# Side-chain changes in a nanobody against a Vibrio 3'-5' exonuclease

The target is a 3'-5' exonuclease from Vibrio: MPENEQTMLIVDFEATCDEGERSIPRHKMEIIEIGAVKVRLSDFQCIDEYQSLIKPVRTPILTEFCTELTGITQRDVDSASSFYEVITDFFNWCWQSSTTVAWGSWAMYDYYQLEQDCEHFFVDNELLCIEHLNLKNLYGDATHGRRRGLKNAIIEQNLSFEGRNHRGLDDAKNAYRVINHIPRFRDIVKNSIRENN

The starting binder is a nanobody (VHH), numbered sequentially along its chain: EVQLVESGGGLVQAGGSLRLSCAASGFTGTVVHEDWYRQAPGKQRVVVASIYQGGLTLYSNSVKGRFTISRDNAKNTVYLQMNSLKPEDTAVYYCAAYELGPDLTYYDYWGQGTQVTVSS

The two are predicted to dock like this:
Amino acid sequence: MPENEQTMLIVDFEATCDEGERSIPRHKMEIIEIGAVKVRLSDFQCIDEYQSLIKPVRTPILTEFCTELTGITQRDVDSASSFYEVITDFFNWCWQSSTTVAWGSWAMYDYYQLEQDCEHFFVDNELLCIEHLNLKNLYGDATHGRRRGLKNAIIEQNLSFEGRNHRGLDDAKNAYRVINHIPRFRDIVKNSIRENN
Amino acid sequence: EVQLVESGGGLVQAGGSLRLSCAASGFTGTVVHEDWYRQAPGKQRVVVASIYQGGLTLYSNSVKGRFTISRDNAKNTVYLQMNSLKPEDTAVYYCAAYELGPDLTYYDYWGQGTQVTVSS
């Protein structure tokens, strides 16, 4: 298979949450939005996008804090499809039309959140078969600097944040913009992906 | 005060059946879901069955087709019907319930557990 046709994903999840984890500690958080971009590794071009809301059932009523942070309303999630339906569709999208070899997120939160939800809903986590990249750590490596939250990384690179922070697809696209802006970051990402079959 | 009381555990031969009950009392808010967990000796506690508001049920692969979770709302009781039992089902079984309180805070409650032992 030509390696130039390989892709990676950049993924961001939004979840049920509360200020300081008061009424919703980390282990009760539940994904309510998936946002992702698919990036062709040969030229680092974004070739596809994914976005979907998910109806929460373990913590079904959003806090005011969650809605203020994300802009996702109770009405939005009440009309959304189930985790099983959305995650099945998302995994199909991950593999469709490309050889997806890795996925990344800004820090490790999204990795652990996906594992938790798949465990709770008895779904096989299909992303476990490919490497996960901690893009926040790799940003620090690429800039010879400190690890930064996504919004601060955007500012540090003299970019403006496009769209709304704390929305899945917008966050995924802004993470992609930071990587694509910095040639050394693109190189580090490519080198971090396993070279063997 | 919220209380969850499991019953129905015991010793059973492989291939046999048991029905666990989890009687609940004292909720002031809405129960949004209930789970059955089990913990085998020396292992971590793992979820095996869940029931959600609206009646959706989900099962781990290890028990799917053999175990059935159900709820009797009139009795405020959740059941786990366990059929075709295997020695690897031997564990302490716990029920858990998750409440959205009137203060819009989520609370979790656990029973004390009931022992299930499946002999070969």
């Amino acid at each position: 298979m030509p390696e130039n046709e390989q892709t990676m994903l950049i993924v961001d999840f939004e979840a049920t949450c509360d200020e300081g984890e008061r009424s919703i500690p980390r282990h009760k958080m539940e994904i309510i939005e998936i946002g992702a971009v698919k990036v062709r590794l040969s030229d680092f071009q974004c070739i596809d996008e994914y976005q979907s809301l998910i109806k929460p059932v373990r913590t079904p009523i959003l806090t005011e804090f969650c809605t203020e942070l994300t802009g996702i309303t109770q009405r939005d999630v009440d009309s959304a499809s189930s985790f099983y339906e959305v995650i099945t569709d998302f995994f199909n999208w991950c593999w469709q039309s490309s050889t997806t070899v890795a996925w990344g997120s800004w820090a490790m939160y999204d990795y652990y959140q996906l594992e938790q939800d798949c465990e709770h809903f008895f779904v096989d986590n299909e992303l476990l078969c490919i490497e996960h990249l901690n893009l926040k750590n790799l940003y620090g490596d690429a800039t010879h600097g400190r690890r930064r939250g996504l919004k601060n990384a955007i500012i540090e690179q003299n970019l403006s944040f496009e769209g709304r922070n704390h929305r899945g697809l917008d966050d995924a696209k802004n993470a992609y913009r930071v990587i694509n802006h910095i040639p050394r970051f693109r190189d580090i990402v490519k080198n971090s992906i396993r070279e063997n079959n | 005060e919220v209380q969850l009381v499991e019953s129905g555990g015991g010793l059973v031969q492989a291939g046999g059946s048991l029905r666990l009950s989890c009687a609940a009392s004292g909720f002031t808010g809405t129960v949004v879901h209930e789970d059955w967990y089990r913990q085998a000796p020396g292992k971590q506690r793992v979820v095996v069955a869940s029931i959600y508001q609206g009646g959706l049920t989900l099962y781990s692969n290890s028990v799917k087709g053999r175990f059935t979770i159900s709820r009797d709302n009139a009795k405020n009781t959740v059941y786990l019907q366990m059929n075709s039992l295997k020695p690897e089902d031997t564990a302490v079984y716990y029920c858990a319930a998750y409440e959205l309180g009137p203060d819009l805070t989520y609370y979790d409650y656990w029973g004390q557990g009931t022992q299930v032992t499946v002999s070969s």

All structures, and all judgements of whether a change strengthens, weakens or maintains binding, are computed rather than measured.

1. The first candidate carries Tyr52Trp in CDR2, and predicted binding is much weaker. In the starting design, Tyr52 lies against target Val57 and Arg58 and forms a hydrogen bond with the arginine. With tryptophan, the binder cannot be placed reliably, perhaps because the larger ring fits poorly and lacks the hydroxyl. The starting design remains the template, the best design so far, from which each candidate is made and against which it is judged.

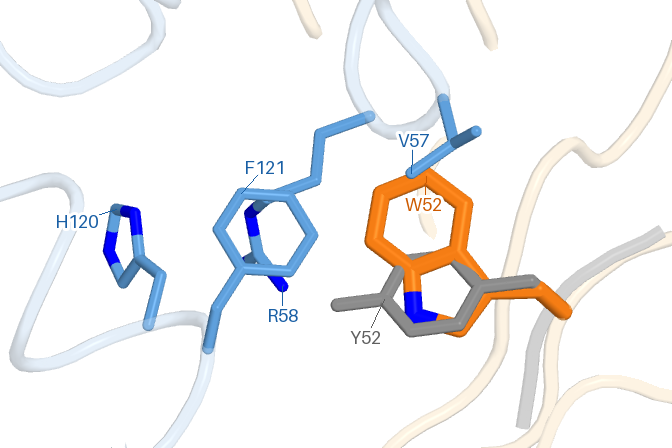
Tyr52Trp laid onto the template's pose, with the old side chain in gray, the new one in orange and target Val57, Arg58, His120 and Phe121 in blue. Only one of the repeated predictions is pictured each time, with dashes for its possible hydrogen bonds; a bond that most other predictions lack is treated as absent in the text.

2. Thr105Ala + Asp108Trp, both in CDR3, leaves predicted binding about the same. Alanine gives up most of the threonine's contact with target Ser23. Tryptophan loses the aspartate's salt bridge to target Lys28 but rests against both that lysine and His27. The added packing may offset the losses, or neither position may matter greatly. The pair is not adopted.

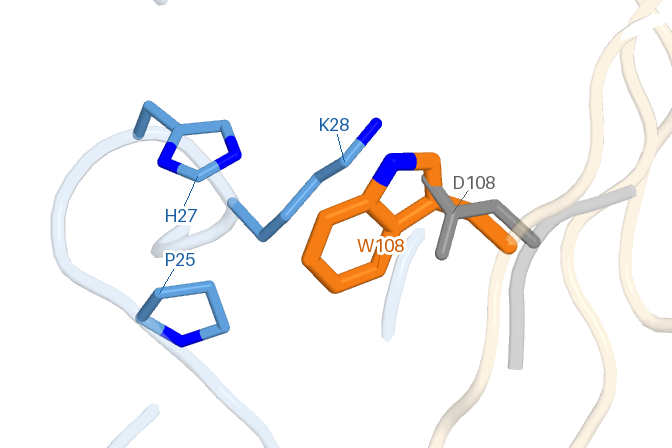
Asp108Trp beside target Pro25, His27 and Lys28.

3. With Tyr106Trp in CDR3, the modelled interface deteriorates sharply. The template's Tyr106 nestles against target Ile24, Thr59 and Pro60 and hydrogen-bonds to the backbone of Ile61, linking two stretches of the target chain. The candidate has no dependable pose, which suggests that a bulkier aromatic ring cannot reproduce this arrangement. Tyrosine is retained.

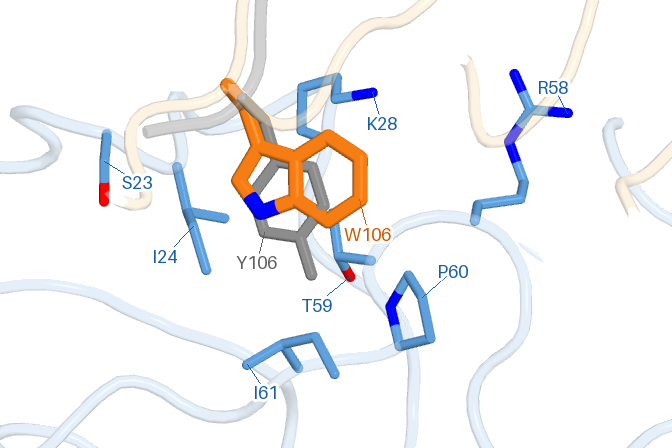
Tyr106Trp among target residues including Ile24, Thr59, Pro60 and Ile61.

4. His33Phe in CDR1 gives weaker predicted binding and is discarded. Histidine leans on target Arg58, whereas phenylalanine finds no lasting partner and the binder shifts. Binder Glu34 gains a salt bridge to target Lys28, Leu100 moves from target Ile61 to Ser23, and Tyr106 gains a backbone-to-backbone hydrogen bond with target Arg22. Meanwhile, binder Val32 and Thr105 lose target Pro60 and Ser23, respectively. A wholly nonpolar ring may be a poor neighbour for the charged arginine, and the new contacts apparently do not compensate.

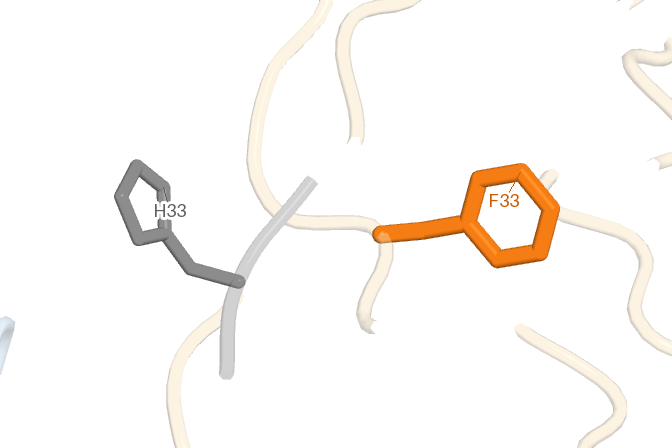
His33Phe, with the earlier binder laid onto the new pose.

5. Predicted binding is weaker after Tyr52Phe, so the template stands. Phenylalanine preserves the ring's contacts with target Val57 and Arg58, but the hydrogen bond to Arg58 disappears. Because the two side chains differ only by a hydroxyl, the comparison suggests that this bond adds something that packing alone does not supply.

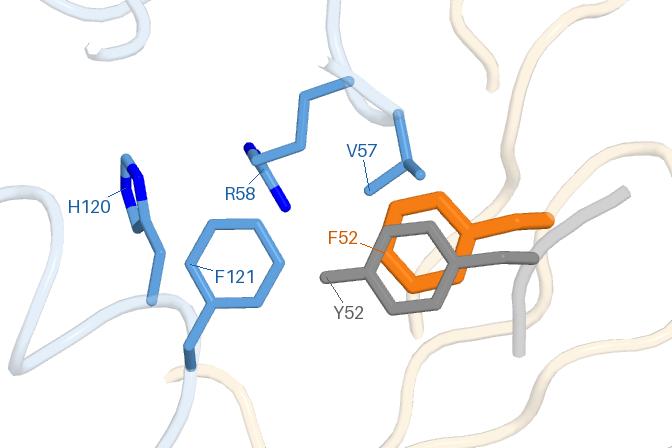
Tyr52Phe next to target Val57, Arg58, His120 and Phe121.

6. The modelled interface deteriorates with Tyr106Leu, which is set aside. Leucine gives up the tyrosine's contacts with target Ile24, Thr59, Pro60 and Ile61, and instead lies against target Lys28, hydrogen-bonding to it through its own backbone. Binder Leu104 picks up target Ile61 and Thr63. These contacts seem an incomplete replacement for a ring that both packs broadly and holds a hydroxyl within reach of the target backbone.

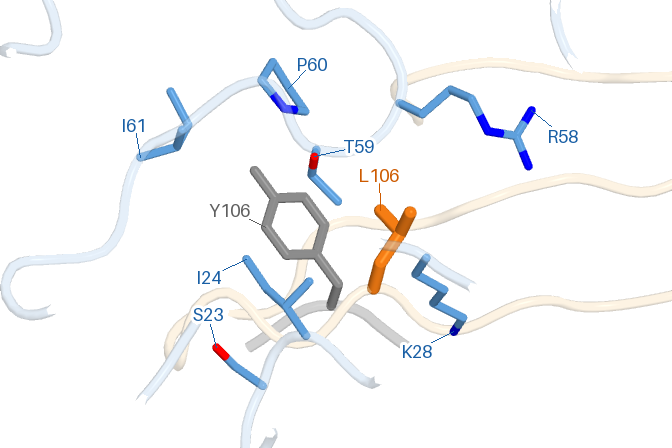
Tyr106Leu with target residues including Ile24, Lys28, Pro60 and Ile61.

7. Val32Glu + Leu104Thr makes predicted binding far weaker, and neither change is kept. In the template, Val32 of CDR1 sits against target Pro60, while Leu104 of CDR3 only grazes target Ser23. No reliable pose emerges for the candidate. Placing a charge against the nonpolar proline ring is a plausible cause, but the effects of the two changes cannot be separated.

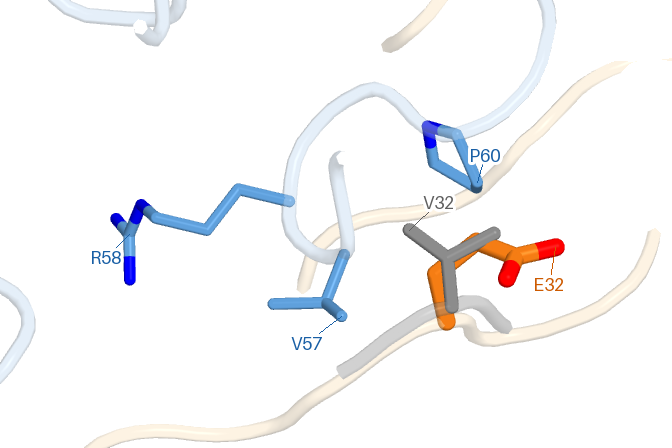
Val32Glu near target Val57, Arg58 and Pro60.

8. For Tyr59Arg + Tyr107Arg, predicted binding is essentially unchanged. Binder position 59, in CDR2, only brushes target Phe122 with either side chain. In CDR3, Tyr107 has marginal contact with target Lys28, and its replacement has no consistent partner. Both positions appear peripheral enough to accept a charge without profiting from it, and the template keeps its tyrosines.

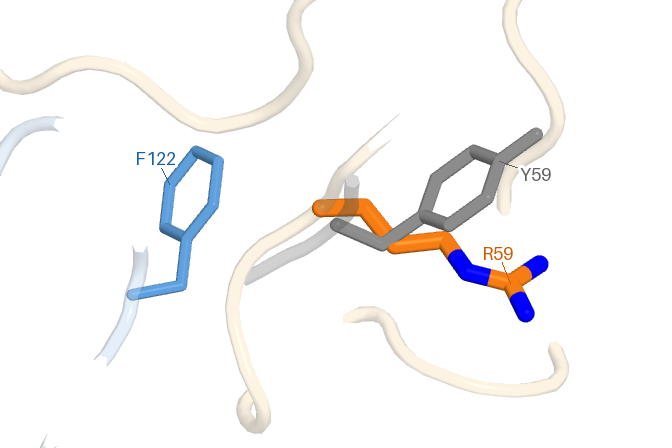
Tyr59Arg alongside target Phe122.

9. Combining Leu104Asn + Tyr106Gln in CDR3 causes the modelled interface to deteriorate severely, and the candidate is dropped. The changes remove a leucine that scarcely reaches target Ser23 and the ring that lies against target Ile24, Thr59 and Pro60. The resulting pose is uncertain. Given its contacts, the tyrosine is the likelier loss, although this pair alone cannot establish that.

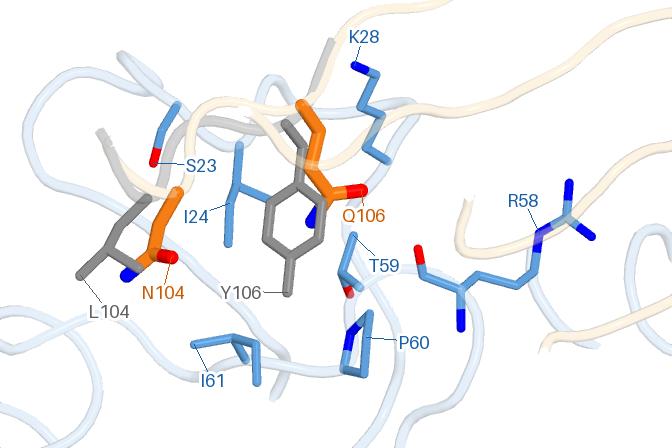
Leu104Asn + Tyr106Gln with target residues including Ser23, Ile24, Thr59 and Pro60.

10. With Tyr98Leu in CDR3, predicted binding is stronger. The tyrosine makes only glancing contact with target Arg58, whereas leucine settles against target Lys28. Lysine has a long hydrocarbon stem beneath its charged tip, and a branched aliphatic side chain may fit beside it more readily than a large, rigid ring. This candidate becomes the template.

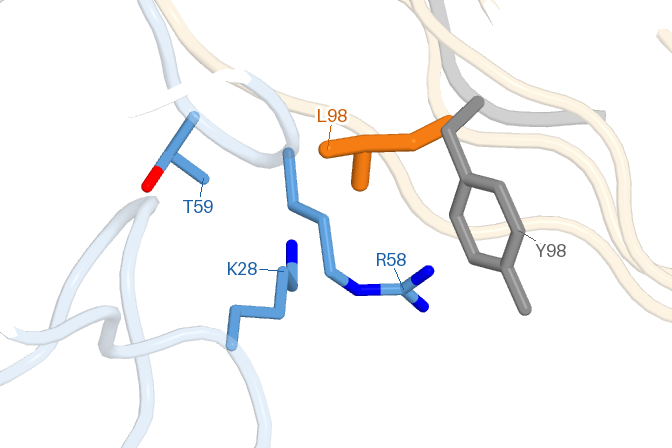
Tyr98Leu beside target Lys28, Arg58 and Thr59.

11. On the new template, Tyr106Asn greatly weakens predicted binding and is rejected. No trustworthy pose remains from which to read new contacts. Asparagine can form hydrogen bonds, but it is probably too short to reach the backbone of target Ile61 as tyrosine does, and it offers little nonpolar surface to target Ile24 and Pro60.

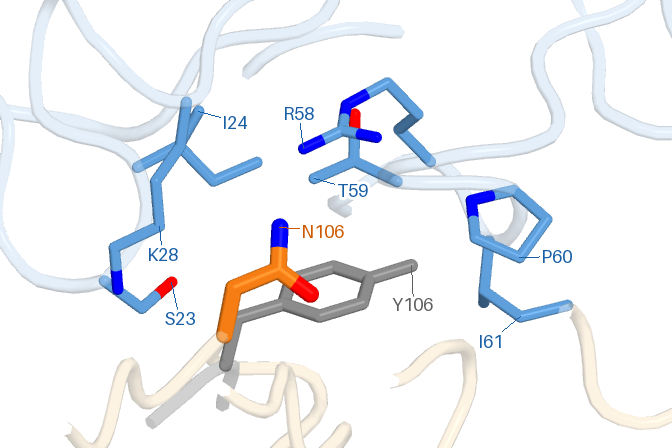
Tyr106Asn laid onto the template's pose, with target residues including Ile24, Thr59, Pro60 and Ile61.

12. When Tyr106Gln is made alone, the modelled interface deteriorates drastically. The binder again lacks a well-defined position, so this change is damaging even without the Leu104Asn that accompanies it in candidate 9. A longer amide apparently cannot stand in for the ring against target Ile24, Thr59 and Pro60 either. Tyr106 stays in the template.

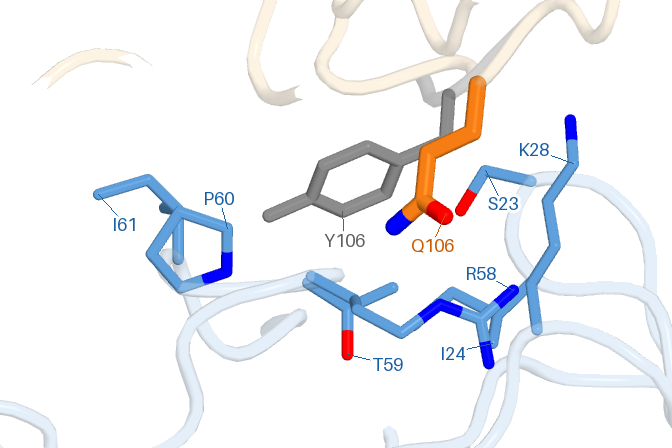
Tyr106Gln amid target residues including Ile24, Thr59, Pro60 and Ile61.

13. His33Tyr improves the modelled interface and joins Tyr98Leu in the template. Tyrosine maintains the histidine's packing against target Arg58 and adds a hydrogen bond to it, while neighbouring binder Val32 also gains contact with this arginine. Phenylalanine has the opposite effect in candidate 4, albeit on an earlier template, so the benefit probably depends on the hydroxyl more than on the larger ring.

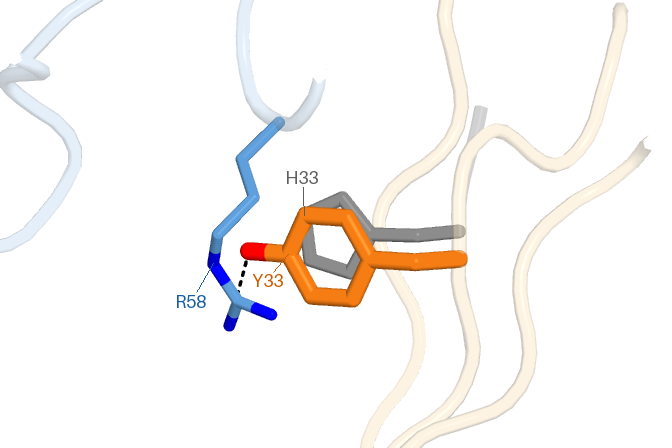
His33Tyr next to target Arg58.

14. Predicted binding becomes much weaker with Asp35Thr + Tyr52His, and the template is unaltered. Both original residues engage target Arg58, Asp35 of CDR1 through a salt bridge and Tyr52 through packing and a hydrogen bond. Threonine has no charge, histidine has a shorter reach than tyrosine, and the candidate cannot be positioned with confidence. A loosened hold on the arginine is the likely explanation, though each change's share is unknown.

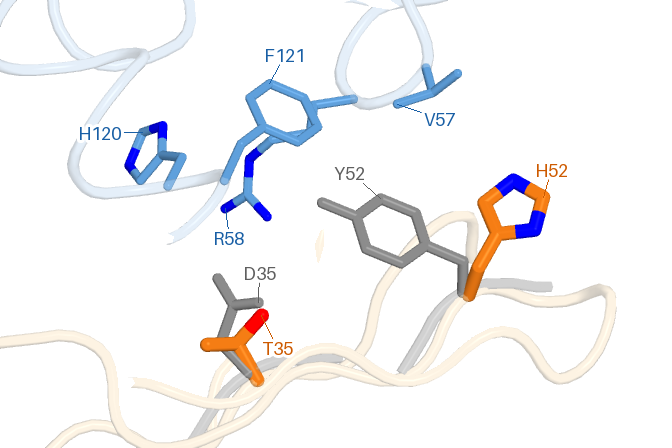
Asp35Thr + Tyr52His laid onto the template's pose, with target Val57, Arg58, His120 and Phe121.

15. Thr105Glu makes no appreciable difference to predicted binding and is not carried forward. Glutamate keeps the threonine's contact with target Ser23 and adds a hydrogen bond to it, but also brings a negative charge close to target Asp18. The repulsion may cancel the new bond. Alternatively, as the alanine in candidate 2 also suggests, this position may contribute little.

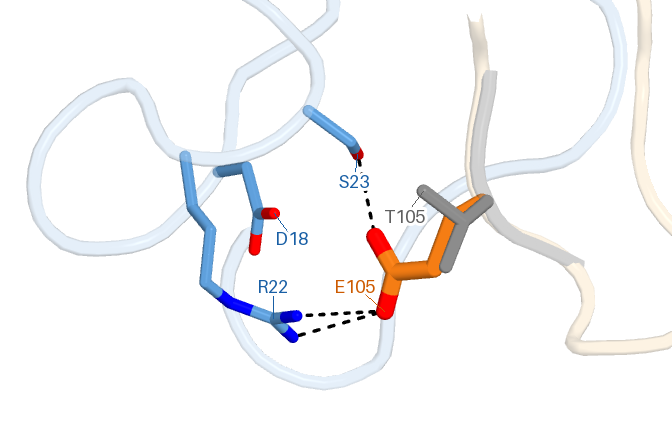
Thr105Glu near target Asp18, Arg22 and Ser23.

16. With Gln53Asp + Leu56Glu in CDR2, predicted binding is stronger, and both changes enter the template. Neither position has a persistent contact with the target before or after, so the contacts do not explain the result. Longer-range attraction to a positive residue such as target Arg58 is conceivable, but neither change can be credited individually.

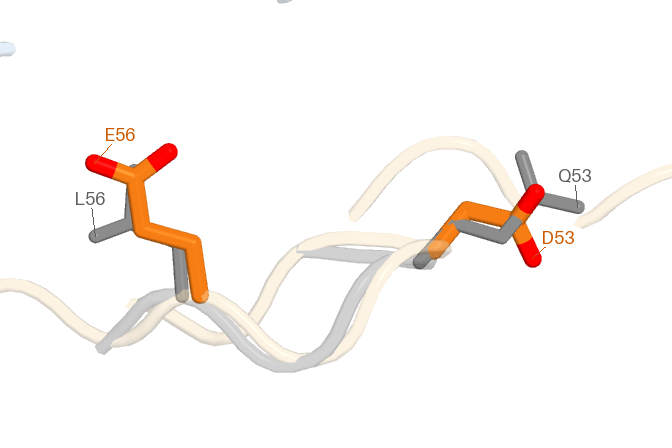
The binder changes Gln53Asp + Leu56Glu in close-up.

The best design overall is candidate 16, which carries His33Tyr + Gln53Asp + Leu56Glu + Tyr98Leu. Its predicted binding is far stronger than that of the starting design, and its interface is modelled with confidence.

Its sequence is: EVQLVESGGGLVQAGGSLRLSCAASGFTGTVVYEDWYRQAPGKQRVVVASIYDGGETLYSNSVKGRFTISRDNAKNTVYLQMNSLKPEDTAVYYCAALELGPDLTYYDYWGQGTQVTVSS

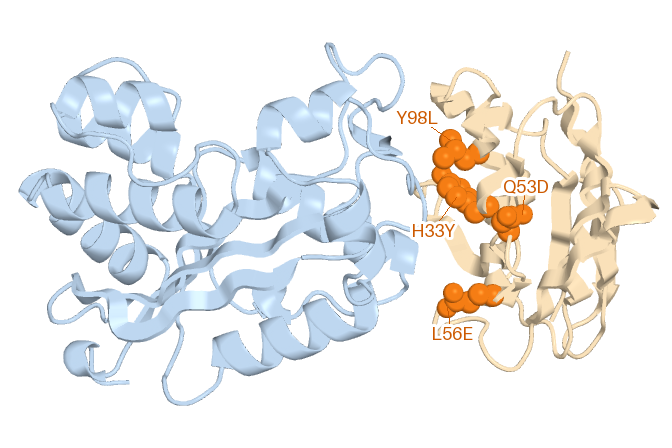
The final complex, with the target in pale blue, the binder in pale orange and the side chains that differ from the start as orange spheres.

Taken together, the predictions favor a binder that surrounds target Arg58 with complementary groups: a carboxylate at binder position 35 for the salt bridge, and tyrosines at 33 and 52 that each supply packing and a hydrogen bond. The other main anchor is binder Tyr106, which spans target Ile24, Thr59 and Pro60 and bonds to the backbone of Ile61. None of the larger, aliphatic or amide side chains tried there matches it.

Around these anchors, the predictions favor leucine at binder position 98 against target Lys28, and the acidic pair at binder positions 53 and 56. Binder Val32 provides nonpolar contact with target Pro60. Binder Val47, Leu58 and Ser60 cover target Phe122, and binder Leu100 meets target Ile61, although these four positions are never varied. Binder positions 59, 105, 107 and 108 tolerate the changes tried, with no evident gain.

The changes to avoid, on these predictions, are replacing Tyr52 or Tyr106 and placing a purely nonpolar ring at 33. Adding a charge at 32 or removing the one at 35 also looks unfavorable, though each is seen only alongside a second change.